# Replacements in a minibinder against an ArsR/SmtB family metalloregulator

The target is a metalloregulator ArsR/SmtB family transcription factor from the Rhizobium/Agrobacterium group.

Target sequence: MPDLFSLKARLLSNLSNEVRLRLLYMILDKEVSVGDIAQCLGIRQSALSQHLARLRGDRLVSTRKVAQTVYYRCDNLGVRRLLETVGEIYETRAAAEAA

Starting minibinder sequence: PSEKEKKFIAMAFGQKFIAENFDEEEDEDEDDDELIERAFRKYGKFLKKNYGFSDKEIRKYFKEHMENGANNAPEIDKYYDDVVEAWKAQ

Structure prediction before any mutation:
């Protein structure tokens, strides 16, 4: 069995890259096609393909094919909770500074 | 396995390699050919022995995975669990 700290580190490593972070926020609440993701992030499709391969291999994203178009979504509850928590940290800090 | 099946089996191993062995923070200056060779060193003998690949086929399909795996994900996913289990069982 993998050590729990190794599993935790691996999950956090997936989230520690700015491109993957932006990608995951983009697909938390909706499906997005590969082409639209690449366009929105402004990166080469080959670079996006490697980021998506990592996320697929760790089962953090899922896909659905409609005709010739592949859509990605993030339906991993752990990732959602982590991203929401990270967002709340910066929202709480901003609110405290404004007050 | 058919040529189409070999393609997606190899691409599933490519996906496994990226997920388990690639670290952009340490490996970002590695070009695509070096990455393909790392994946080949890890999985090449296994693929040849268990699936009948040639060296050229393995490198070709690892390259195709790097270039276009995102658009082949549903096909790759059909084989991914089998690939993970086959490697684990050796």
């Amino acid at each position: 069995m993998p050590d729990l700290f190794s599993l935790k580190a691996r999950l956090l490593s997936n989230l520690s890259n700015e491109v993957r972070l932006r990608l995951l926020y983009m697909i938390l609440d909706k499906e997005v096609s590969v082409g639209d993701i690449a366009q929105c992030l402004g990166i080469r499709q080959s670079a996006l393909s490697q980021h998506l391969a990592r996320l697929r291999g760790d089962r953090l994203v899922s896909t659905r094919k409609v005709a010739q178009t592949v859509y990605y979504r993030c339906d991993n509850l752990g990732v959602r909770r982590l991203l929401e928590t990270v967002g709340e940290i910066y929202e709480t800090r901003a609110a405290a500074e404004a007050a | 396995p058919s040529e189409k099946e070999k393609k997606f089996i190899a691409m599933a191993f490519g996906q496994k390699f990226i997920a388990e062995n690639f670290d952009e923070e340490e490996d970002e200056d590695e070009d695509d050919d070096e990455l393909i060779e790392r994946a080949f060193r890890k999985y090449g003998k296994f693929l040849k022995k268990n699936y009948g690949f040639s060296d050229k086929e393995i490198r070709k399909y690892f390259k195709e995975h790097m270039e276009n795996g995102a658009n082949n994900a549903p096909e790759i996913d059909k084989y991914y669990d089998d690939v993970v289990e086959a490697w684990k069982a050796q």

Every structure and every effect on binding described here is predicted by computation, not measured.

## Trial 1: E75P

Binder E75, in helix 5, forms a salt bridge with target K65. With proline in its place, predicted affinity falls sharply, and the starting design remains the parent.

The variant cannot be placed on the target with any confidence. Proline removes both the charge and a backbone NH, so the cost could come from the lost salt bridge, a distorted helix, or both.

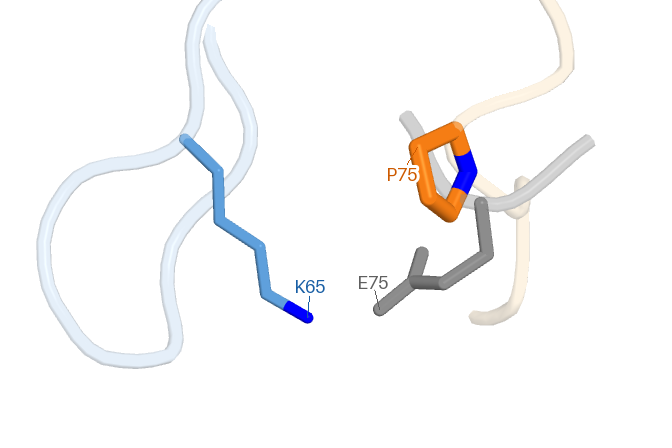
E75P laid onto the parent's pose near target K65, with the old side chain in gray, the new one in orange and the target residue in blue. Here and below, any dashes link polar atoms that lie close in one sampled model; the text follows the consensus of the predictions, so the two can differ.

## Trial 2: Q15N

This replacement shortens binder Q15, a helix 1 residue that hydrogen bonds to target R56 and lies against R56 and G57. Predicted affinity is essentially unchanged, and the parent stays.

Asparagine still bonds to target R56, and it now touches A53 and bonds to its backbone. Elsewhere, binder D77 pairs with target R56, while binder Y80 loses its bond to target G57 and its contact with R59. Gains and losses may simply cancel.

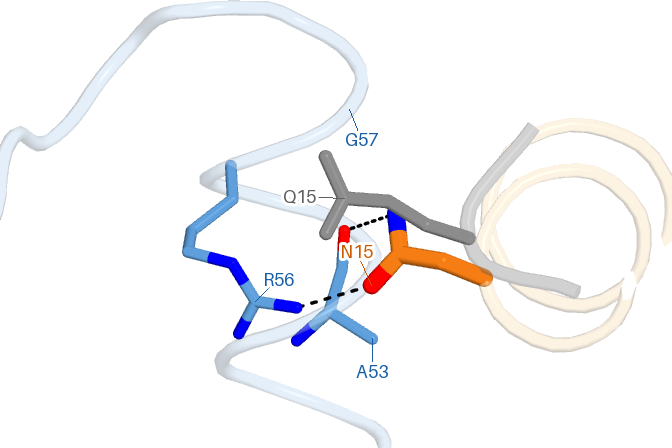
Q15N beside target A53, R56 and G57.

## Trial 3: A19V

Binder A19, also in helix 1, touches target G57 and makes a backbone hydrogen bond to target R10. The valine variant is expected to be a stronger binder and becomes the parent.

V19 keeps only the backbone bond, and the gains lie around it: binder Q15 shifts its packing to target A53, and binder F22 settles against target R10, although binder E24 loses its salt bridge to target R20. A little more bulk may seat helix 1 more favorably.

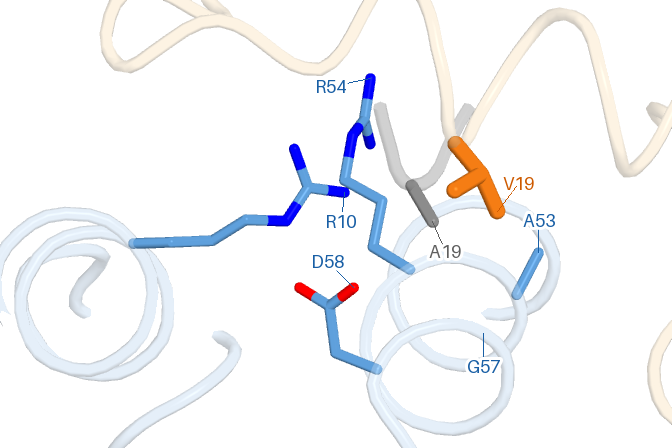
A19V with target R10, A53, R54, G57 and D58.

## Trial 4: G14W

Tryptophan replaces binder G14, a helix 1 position with no persistent target contact. The change is expected to reduce affinity and is not kept.

W14 does find a hydrogen bond to target Q50. However, binder Q15 and I18 lose interactions with target A53, and binder V19 loses its bond to target R10. The large ring probably displaces the helix, which a salt bridge gained between binder D81 and target R59 does not offset.

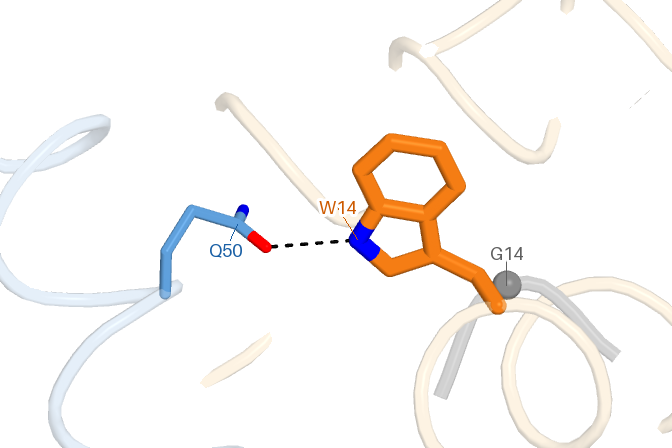
G14W next to target Q50.

## Trial 5: V19R and D29S

Binder V19 bonds to target R10 through its backbone, while binder D29, in helix 2, has no regular partner on the target. When they become arginine and serine, predicted affinity falls, so neither is carried forward.

R19 forms a salt bridge with target D58 and bonds to the G57 backbone, but it also brings positive charge close to R10. Binder F22 leaves target R10, and binder Q15 leaves target A53. Repulsion or crowding is plausible, though the effect of D29S cannot be separated out.

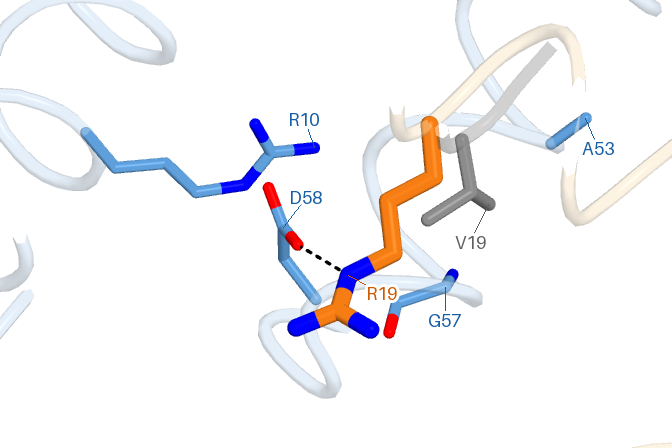
V19R among target R10, A53, G57 and D58.

## Trial 6: V19W

Here binder V19, with its backbone bond to target R10, becomes tryptophan. The variant is expected to be a weaker binder, and valine stays.

W19 preserves that bond, rests against target R10 and G57, and hydrogen bonds to D58. Further away, binder D32 loses its bond to target Q50. A large residue here may gain local contacts at the expense of the fit elsewhere.

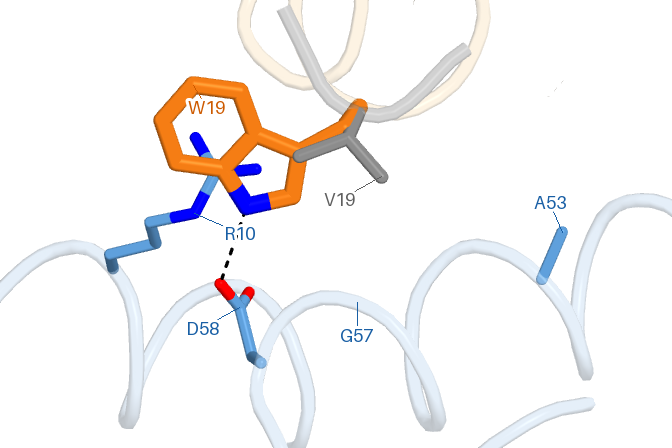
V19W with target R10, A53, G57 and D58.

## Trial 7: N71Q

Binder N71, in helix 5, sits against target V34, and glutamine lengthens it by a methylene. Predicted affinity drops, leaving the parent in place.

Q71 still touches target V34, but the hydrogen bonds from binder N68 to target Q45 and from the binder G69 backbone to target S49 disappear. Binder I18 also leaves target A53. The extra length seems to disturb the closely fitted approach to helix 5.

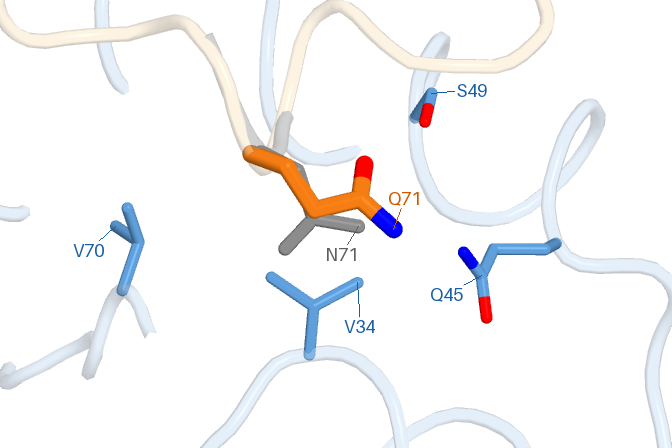
N71Q near target V34, Q45, S49 and V70.

## Trial 8: H65G and M66Y

Both replacements lie in binder helix 4, where the H65 backbone bonds to target S49 and M66 leans on target Q50. Together they are expected to enhance affinity, and the double variant becomes the parent.

G65 only grazes target S49, whereas Y66 keeps the contact with Q50 and adds a backbone hydrogen bond to it. Binder D81 pairs with target R59, and helix 1 gives up some contact with target A53. Helix 4 may now sit better against Q50, but neither replacement can be credited alone.

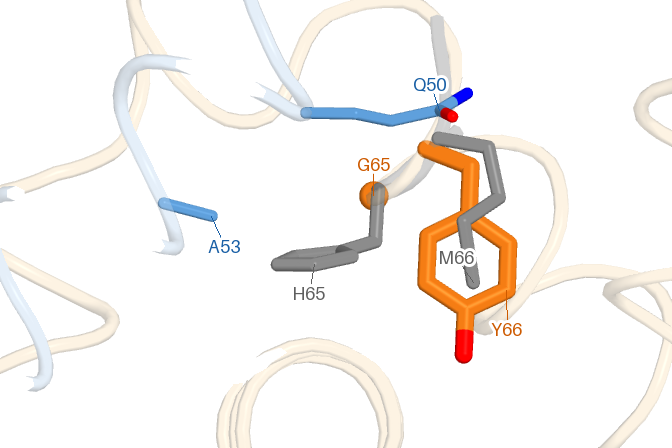
M66Y and H65G with target Q50 and A53.

## Trial 9: A73Y

The methyl group of binder A73, in helix 5, rests on target R56. With tyrosine there, the design is expected to be a much weaker binder, and the replacement is dropped.

No reliable arrangement of the complex emerges, so there are no new contacts to interpret. Most likely the helix lies too close to the target here to admit an aromatic ring.

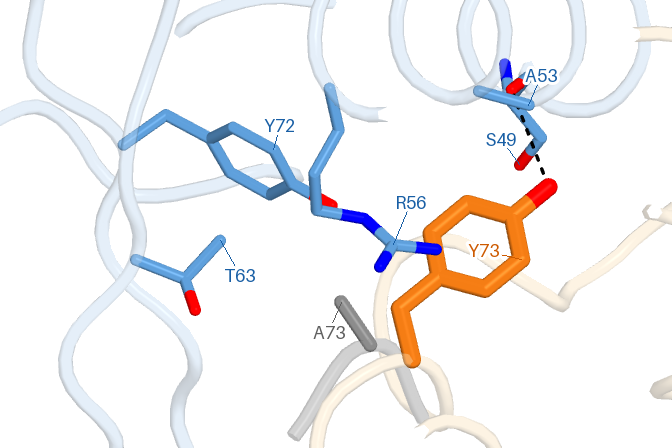
A73Y with target S49, A53, R56, T63 and Y72.

## Trial 10: I18G

Glycine removes the side chain of binder I18, which reaches from helix 1 to target Q50 and R54. Predicted affinity barely moves, and the parent keeps isoleucine.

G18 makes no lasting contact, but its neighbors rearrange: binder V19, F22 and E24 meet target A53, Q50 and N17, respectively. These contacts may compensate for the missing side chain, for the lost bond between V19 and target R10, and for F22 leaving target S13 and R20.

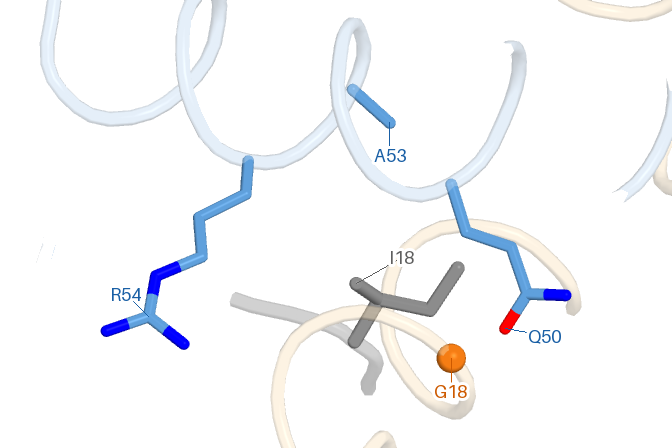
I18G beside target Q50, A53 and R54.

## Trial 11: Q15M

In the current parent, binder Q15 touches target A53 and hydrogen bonds to target R56. Predicted affinity rises with methionine, and this variant becomes the parent.

M15 lies against target R56, and binder D77 now does too. Arginine has an aliphatic stem and a flat head group, both of which can accept nonpolar packing. That may be worth more here than an exposed hydrogen bond, which both glutamine and asparagine supply.

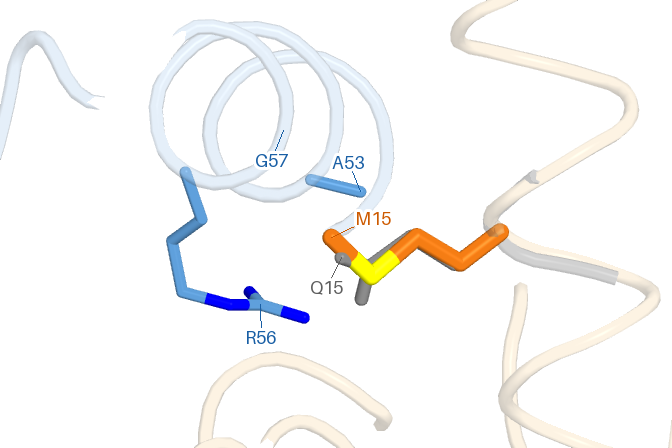
Q15M with target A53, R56 and G57.

## Trial 12: E67I

Binder E67, in helix 4, contacts target S46. Isoleucine is expected to leave affinity about where it is, and it is not adopted.

I67 touches the same serine, with no changes elsewhere. The contact apparently neither depends on the charge nor profits from a more hydrophobic side chain.

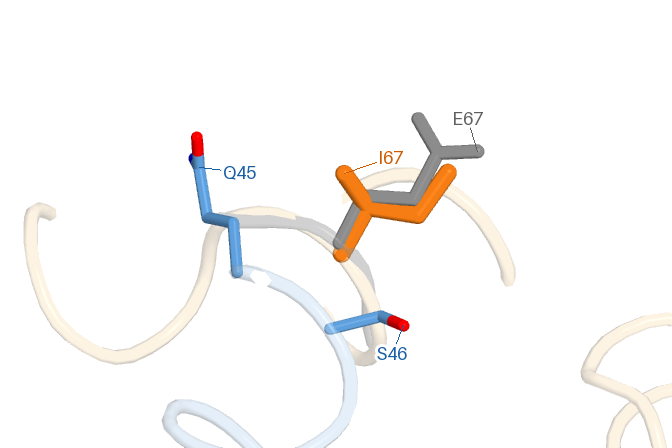
E67I next to target Q45 and S46.

## Trial 13: E28Y

From helix 2, binder E28 hydrogen bonds to target N17 and H51 and forms a salt bridge with R20. The tyrosine variant is predicted to bind about as well as the parent, which is retained.

Y28 exchanges that polar network for packing against target H51. Charged groups pay to shed water, so the network may be worth less than it looks, and an aromatic contact may be enough to replace it.

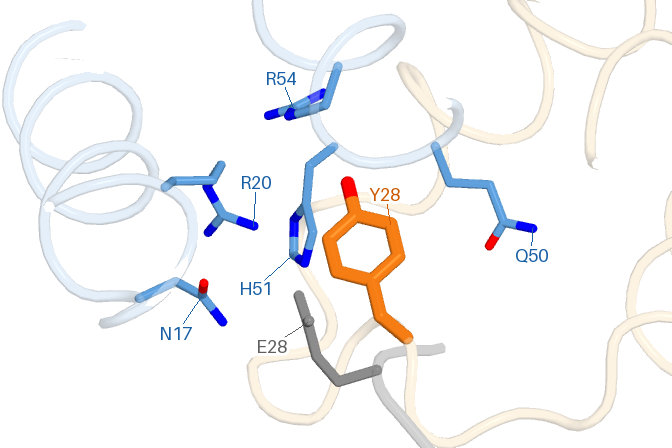
E28Y among target N17, R20, Q50, H51 and R54.

## Trial 14: F22M and A70L

Binder F22, in a loop, nestles among target R10, S13, N14, R20 and R54, with a backbone bond to R54. Binder A70, in helix 5, fits against target V34, S49 and Y72, with backbone bonds to S49 and Y72. Replacing them with methionine and leucine is expected to reduce affinity greatly, and the parent stands.

M22 retains only target R10. L70 reaches target L48 and L52 but loses Y72 and its backbone bonds, while binder D32 and Y66 let go of target Q50. Leucine may wedge a tight junction open, although this trial does not isolate it from F22M.

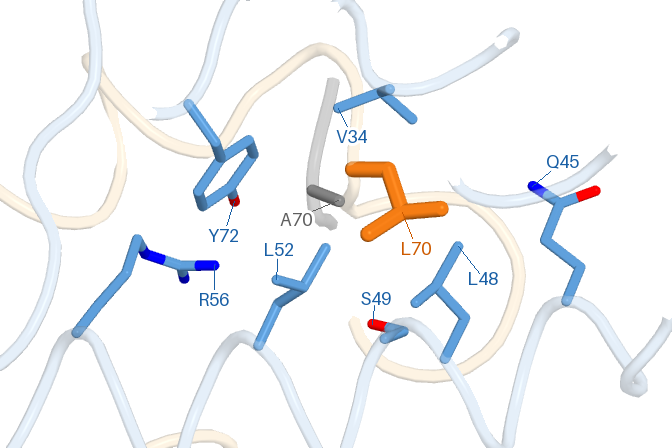
A70L with target V34, L48, S49, L52 and Y72.

## Trial 15: V19A

Binder V19, which now touches target G57 as well as bonding to R10, returns to alanine. Predicted affinity falls, and valine is kept.

A19 holds the backbone bond but loses target G57, which binder Y80 now contacts. Valine is thus favored over alanine in two backgrounds. The G57 contact alone cannot explain this, since in trial 3 it is alanine that makes it; a subtler effect on helix seating seems more likely.

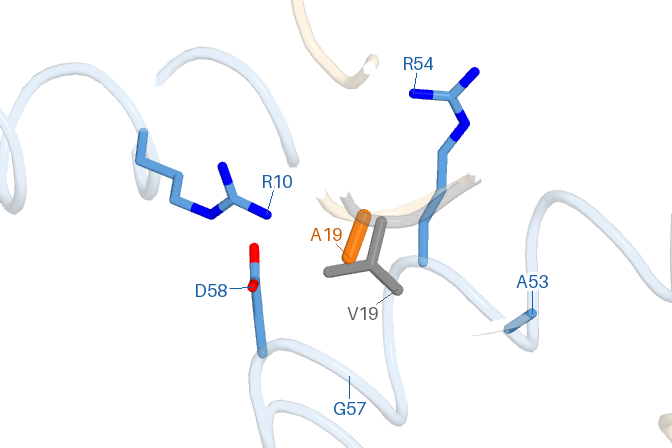
V19A near target R10, A53, R54, G57 and D58.

## Trial 16: F22D and Y66Q

Two binder aromatics become polar: F22, which fills the patch around target R10, R20 and R54, and Y66, which touches and bonds to target Q50. Predicted affinity stays roughly level, and the parent is unchanged.

D22 has no stable contact, Q66 only brushes target Q45, S46 and S49, and binder D32 loses its bond to target Q50. Binder E24, however, gains salt bridges to target R20 and R54. Charge pairing may make up for the lost aromatic packing on this basic patch.

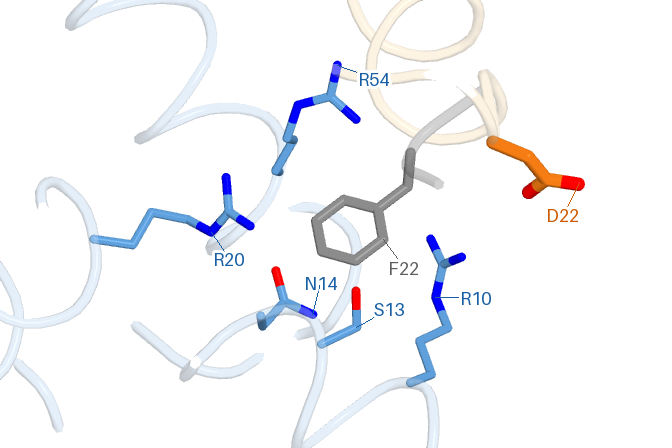
F22D with target R10, S13, N14, R20 and R54.

## Trial 17: D27Y

Binder D27, in helix 2, makes no consistent contact with the target. Tyrosine has little effect on predicted affinity and is not carried forward.

Y27 finds no steady partner either, which suggests that the position lies outside the working interface.

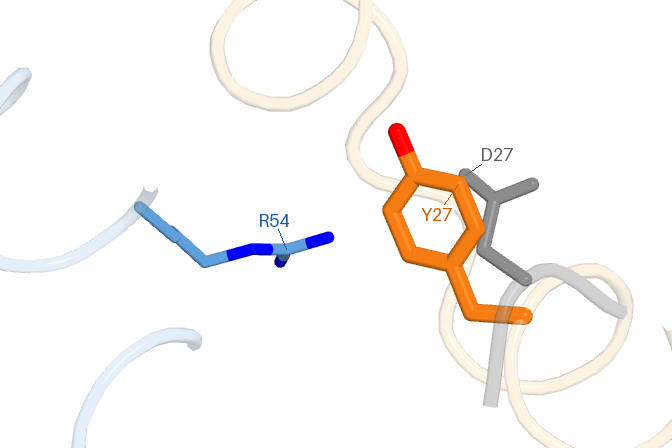
D27Y shown with target R54.

## The final design

The best design is the parent from trial 11, carrying Q15M, A19V, H65G and M66Y. It is expected to be a far stronger binder than the starting design, and its interface is predicted with confidence.

Final sequence: PSEKEKKFIAMAFGMKFIVENFDEEEDEDEDDDELIERAFRKYGKFLKKNYGFSDKEIRKYFKEGYENGANNAPEIDKYYDDVVEAWKAQ

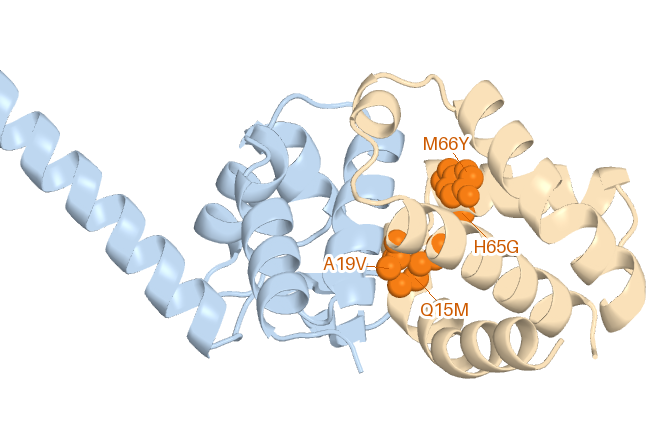
The final complex, with the target in pale blue, the binder in pale orange and the side chains that differ from the start as orange spheres.

## What this target wants from a binder

The predictions favor a closely fitted helix 5. Binder A70 and N71 meet target V34, A70 also bonds through its backbone to target S49 and Y72, and binder A73 rests on target R56. Binder P74 covers target K65 and V70, while the acidic binder residues E75, D77 and D81 pair with target K65, R56 and R59. Alanine at 70 and 73, asparagine at 71 and glutamate at 75 are the preferred choices. Tyrosine at 73, glutamine at 71 and proline at 75 are best avoided, as is probably leucine at 70, which is tried only in a pair.

On helix 1, the predictions favor moderate nonpolar side chains: methionine at 15 against target R56, and valine at 19 beside target R10 and G57. Alanine at 19 and tryptophan at 14 or 19 lower predicted affinity, as does arginine at 19 together with D29S. On helix 4, glycine at 65 and tyrosine at 66 are favored as a pair near target Q50, with binder D32 and N68 supplying polar contacts to target R44, Q45, S46 and Q50.

Binder positions 18, 27, 28 and 67 tolerate the replacements tried, and the basic patch around target R20 and R54 appears to accept either aromatic packing from binder F22 or salt bridges from binder E24. Throughout, the predictions favor side chains that fit the available space, and extra contacts seem to count for little when added bulk disturbs the hydrogen bonds around them.